Q: The target is a DUF4357 domain-containing protein from unclassified Blautia: MSLEVYLTSKDKSCDAKGTYAERSFIVKKGSRIRLDFANHIRGGNTAKSFRDNPNVVDSDGILLVSCTFTSPSTAAQFVTGRSTNGYTAWHVDRKTTLKTHLSLQEINNVDSNPR

The starting design is a 70-residue minibinder: QLVKSVEELVEVASRLDAKELKEFLKSQGIEANIEADESGKGLLFEFRFKNYSFHVLFDEKGKKIGYLKQ

The predicted pose of the binder on its target:
């Protein structure tokens, strides 16, 4: 089961679409990632070799191919260029983080298994 | 045993650390370029299979960070 999620920043330097699945996280082709990443901040160099490849990320910071990561946090660090908690950074809608969505999903699954 | 499809390759490789991936690719007859990234202290594997180029990224401990297929 997969879930579509989004990560945007106020300054629009990040405008990314992701697909969350049990064992993987895809940052979709067409997403904008922050080009001005922080080399001096932990997590700022996450997947730098992908970012530096002009066949992967264009000069405007747009992904030309989808990139698959092992976790939402790794994906968020790739997009934002800094240490980032993916479960709070990725959103399913304007006011619902991935973390909150998964918590509500757990509650609904318990309710679907009657006492 | 030799993988037959891109999907099978991805499935097998998804469970492997850097050392295991190197051995797996050798067992499949797939040549890989492996670069050490001193600024990130990780490893980048580059190889081709079927009609795709793969880039697989590992951290300094040999654990997978992510991959892309193009």
């Amino acid at each position: 089961m997969s879930l579509e999620v989004y990560l945007t920043s106020k300054d629009k330097s990040c405008d990314a679409k992701g697909t969350y699945a049990e064992r993987s996280f895809i940052v979709k082709k067409g997403s904008r990632i922050r080009l001005d990443f922080a080399n001096h901040i932990r997590g700022g160099n996450t997947a730098k070799s992908f970012r530096d490849n002009p066949n992967v990320v264009d000069s405007d910071g747009i992904l030309l191919v989808s990139c698959t990561f092992t976790s939402p946090s790794t994906a968020a660090q790739f997009v934002t260029g800094r240490s980032t908690n993916g479960y709070t950074a990725w959103h399913v809608d304007r006011k619902t983080t991935l973390k909150t969505h998964l918590s509500l999903q757990e509650i609904n699954n318990v309710d679907s298994n009657p006492r | 045993q030799l993988v037959k499809s891109v999907e099978e390759l991805v499935e097998v490789a998804s469970r492997l650390d850097a050392k295991e991936l190197k051995e797996f690719l050798k067992s499949q007859g797939i040549e890989a370029n492996i670069e050490a990234d001193e600024s990130g202290k990780g490893l980048l594997f580059e190889f081709r299979f079927k009609n795709y180029s793969f880039h697989v990224l590992f951290d300094e401990k040999g654990k997978k960070i992510g991959y892309l297929k193009q």

Where do they meet?

A: The binder's fourth strand pairs with the backbone of target Thr68 and Thr70, beside a hydrophobic patch formed by target Phe50, Val56, Val65 and Cys67. All structures and binding effects here are computed, not measured.

Q: The first trial changes a binder loop with Glu38Ser. The glutamate has no stable target contact. Is this variant predicted to bind more strongly?

A: Yes, it is predicted to bind far more strongly, and becomes the incumbent, the design to beat. Ser38 rests against target Lys48 and Ser49 and hydrogen-bonds to Ser49 and Asp52. A small, neutral hydroxyl probably suits this spot better than an acid near target Asp52.

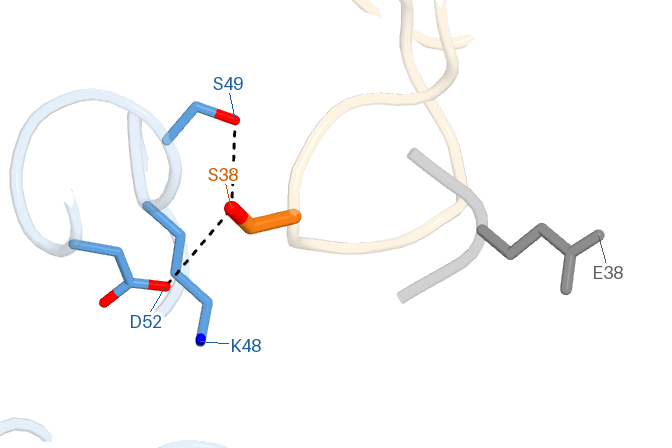
Glu38Ser is overlaid with the old side chain gray, the new one orange, and target Lys48, Ser49 and Asp52 blue. Throughout, dashed lines are the polar contacts of just the one model drawn; some don't hold up in repeat predictions, and the text doesn't count them.

Q: Binder Lys64 touches target Thr70, and binder Leu68 covers the hydrophobic patch. Is Lys64Leu/Leu68Phe predicted to be better, worse or the same?

A: Better, and both changes carry forward. Each residue keeps its partners, while binder Ser38 and Gln70 adjust their contacts. Leucine may suit the methyl group of target Thr70, but neither change is isolated.

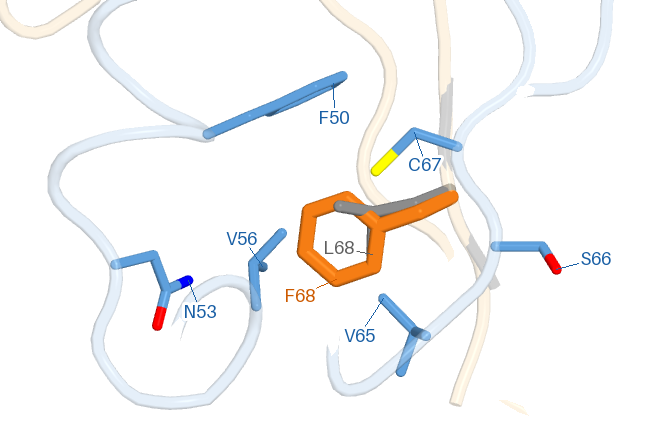
Leu68Phe is shown with target Phe50, Val56, Val65 and Cys67.

Q: Binder Arg15, in the first helix, lies near target Arg23, and binder Leu64 touches target Thr70. With Arg15Lys/Leu64Val, would binding remain the same?

A: No, it is predicted to decrease, so the incumbent stays. Lys15 makes no lasting contact, and Val64 still reaches target Thr70. Separating like charges ought to help, so the contacts leave this unexplained.

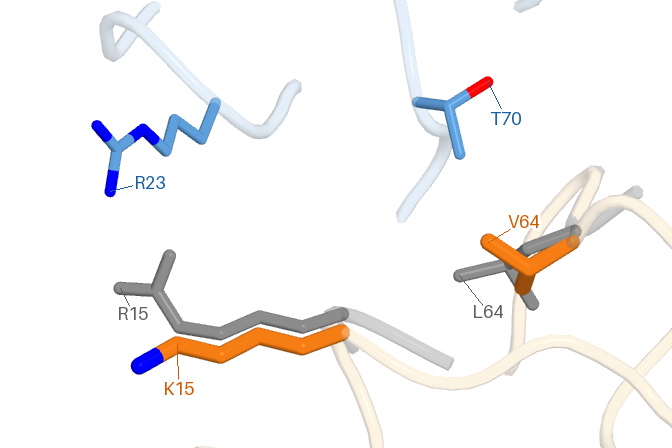
Arg15Lys/Leu64Val is shown with target Arg23 and Thr70.

Q: Binder Phe68 covers the hydrophobic patch. Is predicted binding lower or higher after Phe68Asp?

A: Far lower. The binder shifts, and Asp68 touches only target Val65. A short, charged side chain is probably costly to bury against this greasy surface.

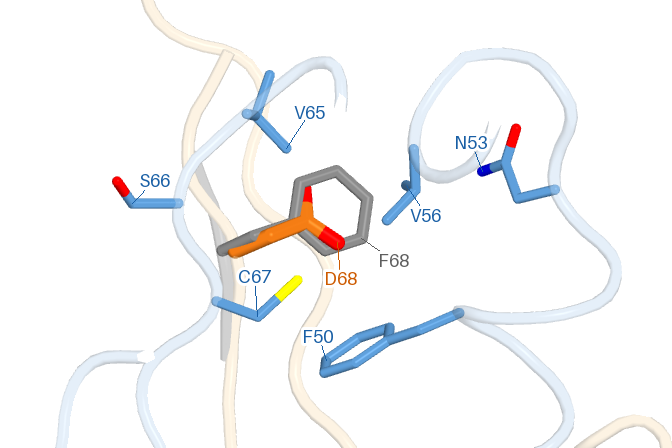
Phe68Asp appears beside target Phe50, Val56, Val65 and Cys67.

Q: Next to Phe68 on its patch, binder Tyr67 leans on target Thr68 and pairs with its backbone. What does Tyr67Val/Phe68Met do to the complex?

A: It is predicted to weaken it greatly, leaving no reliable bound arrangement. Losing both rings may remove too much packing, though the changes cannot be judged separately.

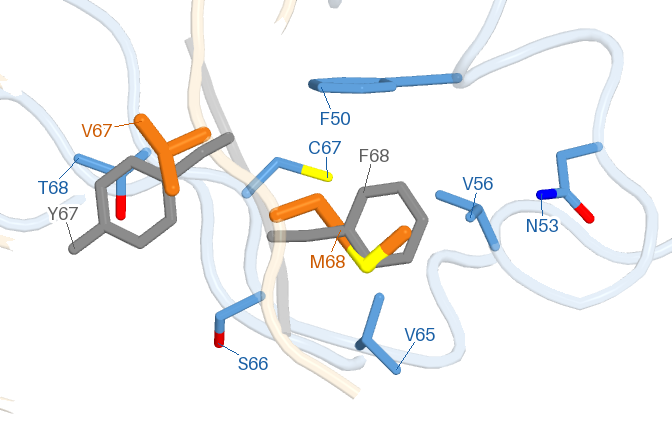
Tyr67Val/Phe68Met is shown with target Phe50, Val56, Val65 and Thr68.

Q: Binder Ser38 hydrogen-bonds to target Ser49. Is Ser38Asn expected to be a stronger binder than the incumbent?

A: No, about equivalent, so serine stays. Asn38 keeps a backbone hydrogen bond to target Ser49 and also bonds to target Asp52, suggesting that another compact, neutral polar residue can serve.

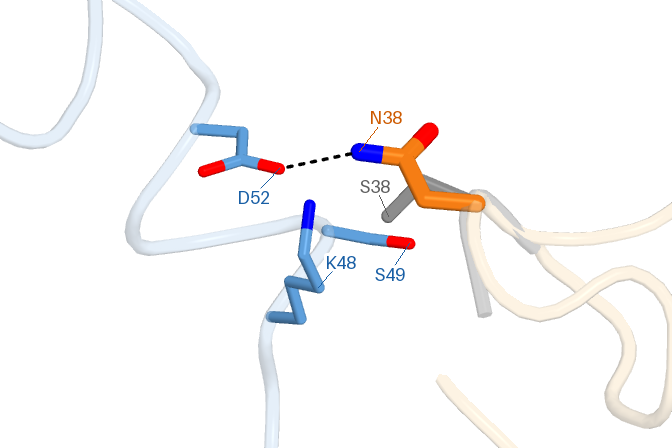
Ser38Asn appears beside target Lys48, Ser49 and Asp52.

Q: Binder His55, on the third strand, grazes target Phe50. Binder Gly66, on the fourth, lightly brushes target Phe50, Thr68 and Phe69. Is His55Leu/Gly66Ser predicted to bind more strongly?

A: No, it is expected to bind far more weakly, and cannot be placed with confidence. A side chain at position 66 may crowd the interface, but His55Leu could also contribute.

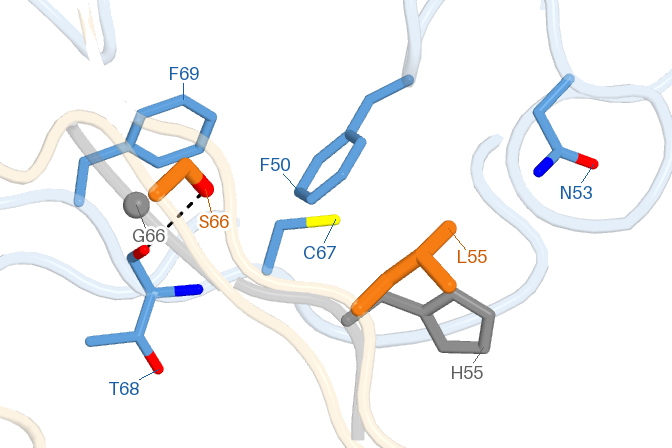
His55Leu/Gly66Ser is shown with target Phe50, Thr68 and Phe69.

Q: Phe68His swaps the binder's ring on the hydrophobic patch. Is modelled binding better, worse or the same?

A: Worse. His68 touches the same residues, and binder Gln70 gains contact with target Val65. The more polar ring is probably a poorer match despite its similar reach.

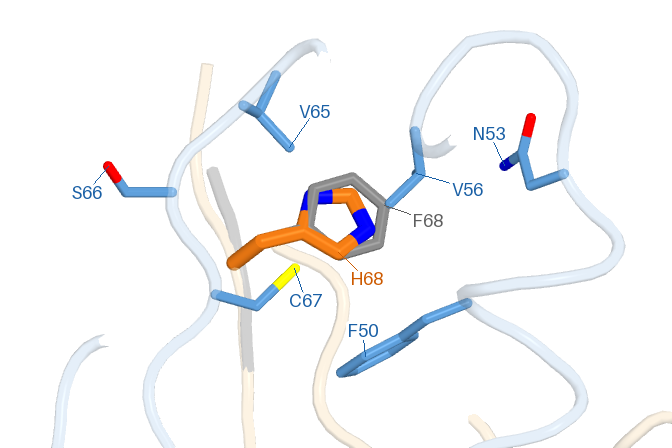
Phe68His appears beside target Phe50, Val56, Val65 and Cys67.

Q: If Gly66Tyr were the only difference, where the binder skims target Phe50, Thr68 and Phe69, would binding remain the same?

A: No, it is predicted to fall sharply, with no dependable bound position. Glycine probably lets the strand lie close to the target, leaving no room for a ring.

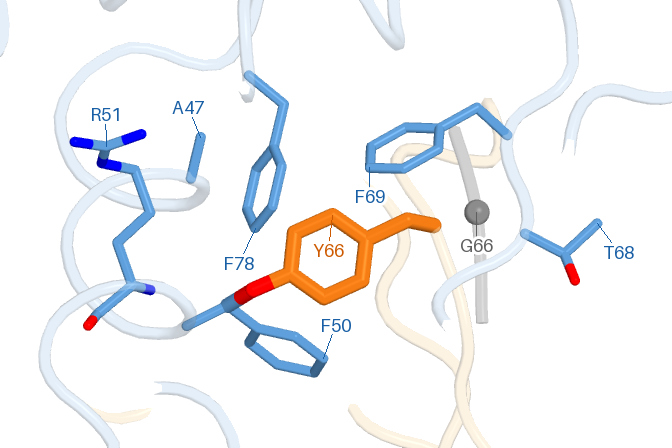
Gly66Tyr is shown with target Phe50, Thr68, Phe69 and Phe78.

Q: Arg15Lys/Gly66Asn replaces that same glycine and the binder arginine near target Arg23. Is computed binding lower or higher?

A: Much lower, and the binder's placement is uncertain. Crowding at position 66 would again fit, although Arg15Lys may share the blame.

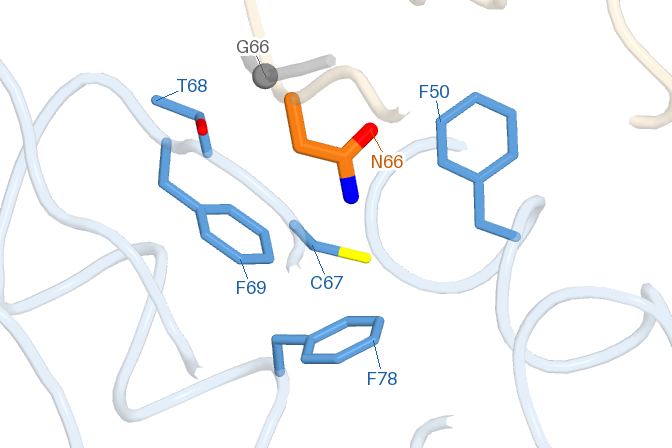
Gly66Asn appears beside target Phe50, Thr68 and Phe69.

Q: On the fourth strand, binder Ile65 pairs with the backbone of target Thr70, and binder Lys69 just reaches target Val65. What does Ile65Ala/Lys69Ala do to the complex?

A: It weakens it, by the prediction. Ala65 keeps the backbone bond, Ala69 has no steady partner, and binder Ser38 gains a bond to target Asp52. These contacts explain little; alanine's low preference for strands may matter.

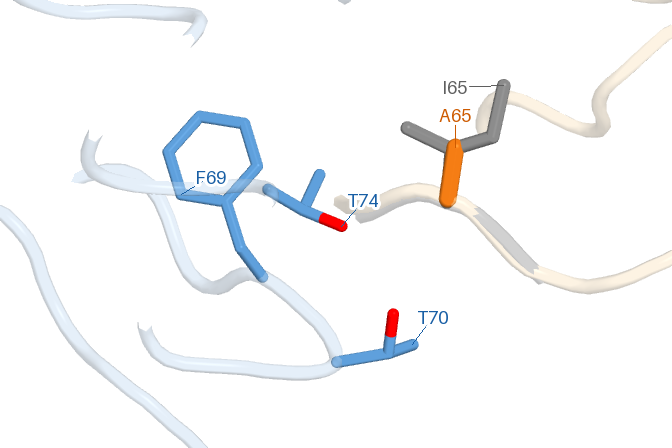
Ile65Ala is shown with target Phe69, Thr70 and Thr74.

Q: Ile65Val/Phe68Leu alters the binder residue paired with target Thr70 and the ring on the patch. Is it expected to be a stronger binder than the incumbent?

A: Yes, stronger, and it becomes the incumbent. Binder Val65 keeps the backbone bond, and Leu68 spans the same patch. Binder Ser38, Ser39 and Leu57 gain packing against target Lys48, Asn45 and Ser49, respectively, though Ser38 loses a hydrogen bond. Slightly smaller hydrophobic residues may let the binder settle more snugly, but neither change earns the credit alone.

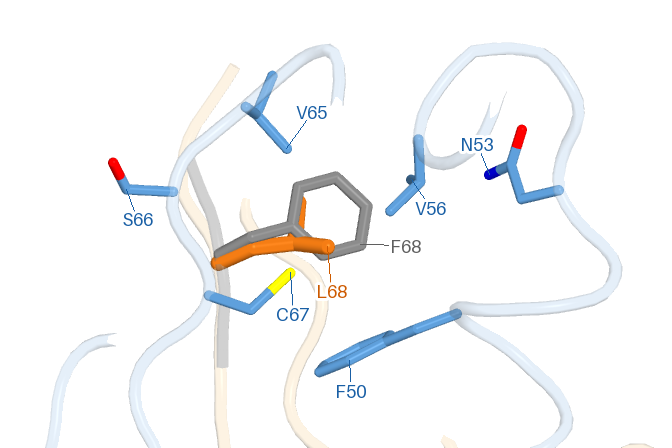
Phe68Leu appears beside target Phe50, Val56, Val65 and Cys67.

Q: Binder Ser14, in the first helix, grazes target Arg23, while binder Ser38 touches target Lys48 and bonds to Ser49. Is Ser14Glu/Ser38Glu predicted to bind more strongly?

A: No, its modelled binding is weaker. Neither glutamate holds a target contact, and binder Leu57 loses touch with target Ser49. The lost loop hydrogen bonds are a plausible cause.

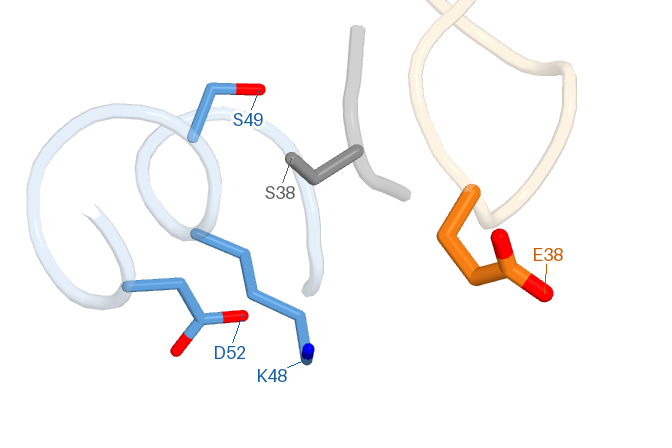
Ser38Glu is shown with target Lys48, Ser49 and Asp52.

Q: Ser14Gln/Gly66Gln replaces the binder serine near target Arg23 and the glycine that skims target Phe50, Thr68 and Phe69. Is predicted binding better, worse or the same?

A: Far worse, and no trustworthy complex emerges. Ser14Gln is not tested separately, but the result matches every other replacement of Gly66, suggesting too little space for a side chain there.

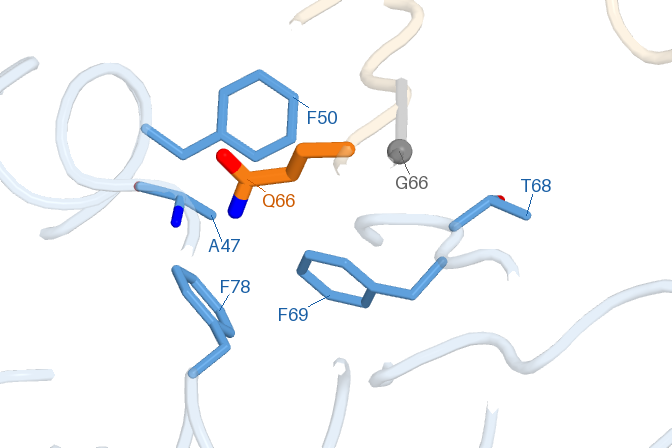
Gly66Gln is laid onto the earlier design's bound position, with target Ala47, Phe50, Thr68, Phe69 and Phe78.

Q: If Ser38Glu were the only difference from the incumbent, replacing the binder's partner for target Lys48 and Ser49, would binding remain the same?

A: No, it is predicted to decrease. Glu38 keeps a backbone bond to target Ser49 but brings its negative charge near target Asp52, and binder Ser39 and Leu57 lose some packing. This change is unfavorable by itself, probably through repulsion and loss of the side-chain hydrogen bond.

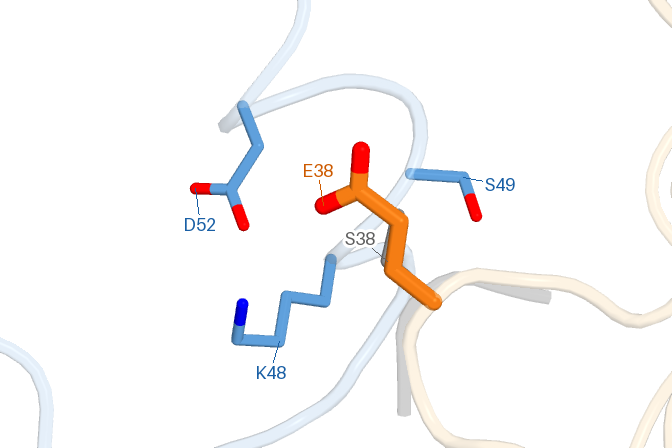
Ser38Glu appears beside target Lys48, Ser49 and Asp52.

Q: Binder Tyr67 rests on target Thr68 and pairs with its backbone, while binder Leu68 covers the hydrophobic patch. Is computed binding lower or higher after Tyr67Thr/Leu68Tyr?

A: Lower. Thr67 keeps the backbone bond but loses the packing. Tyr68 still covers the patch and hydrogen-bonds to target Asn53, and binder Glu11 gains a salt bridge with target Arg23. However, binder Val65 loses its backbone bond to target Thr70, and binder Ser38 and Ser39 lose some packing. Those losses probably outweigh the gains, though neither change is isolated.

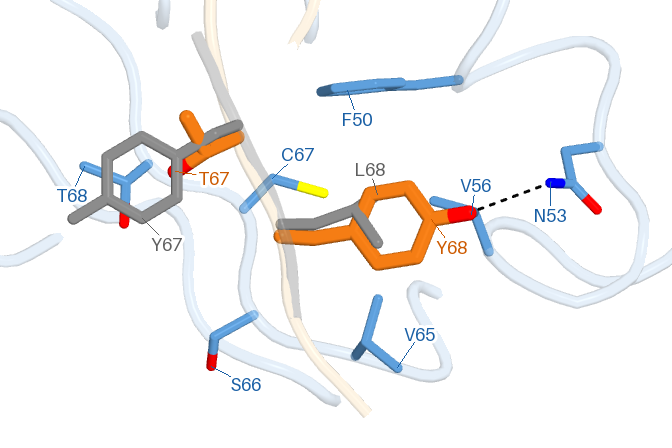
Tyr67Thr/Leu68Tyr is shown with target Phe50, Asn53, Val56, Val65, Cys67 and Thr68.

Q: Which design comes out best overall?

A: The one carrying Glu38Ser/Lys64Leu/Ile65Val, with position 68 back at its starting leucine. It is predicted to bind far better than the start, with a confidently modelled interface: QLVKSVEELVEVASRLDAKELKEFLKSQGIEANIEADSSGKGLLFEFRFKNYSFHVLFDEKGKLVGYLKQ

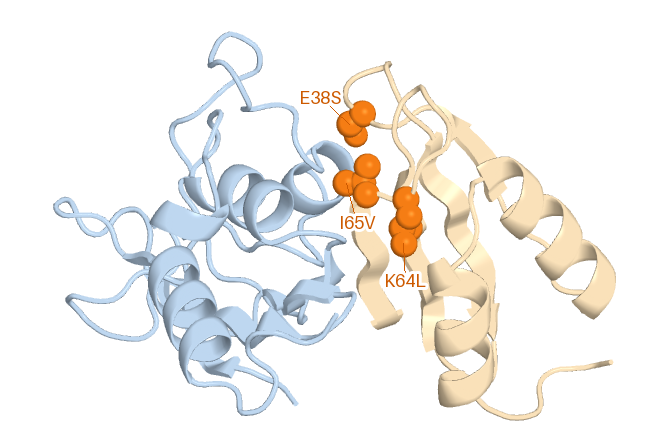
The whole final complex shows the target pale blue and the binder pale orange, with the side chains from Glu38Ser/Lys64Leu/Ile65Val as orange spheres.

Q: What does this target want from a binder?

A: The predictions favor a closely fitted strand, with binder positions 65 and 67 bonded to the backbone of target Thr70 and Thr68. They favor a branched hydrophobic residue at 65, glycine at 66 and tyrosine at 67, with leucine at 64 against target Thr70, though 64, 65 and 67 are only tested alongside other changes. Binder position 68 does best with leucine or phenylalanine on the patch of target Phe50, Val56, Val65 and Cys67, while binder Leu57 also covers Phe50. In the binder loop, position 38 suits a compact, neutral polar residue, serine or asparagine, bonded to target Ser49.

They argue against any side chain at binder position 66, a charged or polar one at 68, and glutamate at 38, near target Asp52.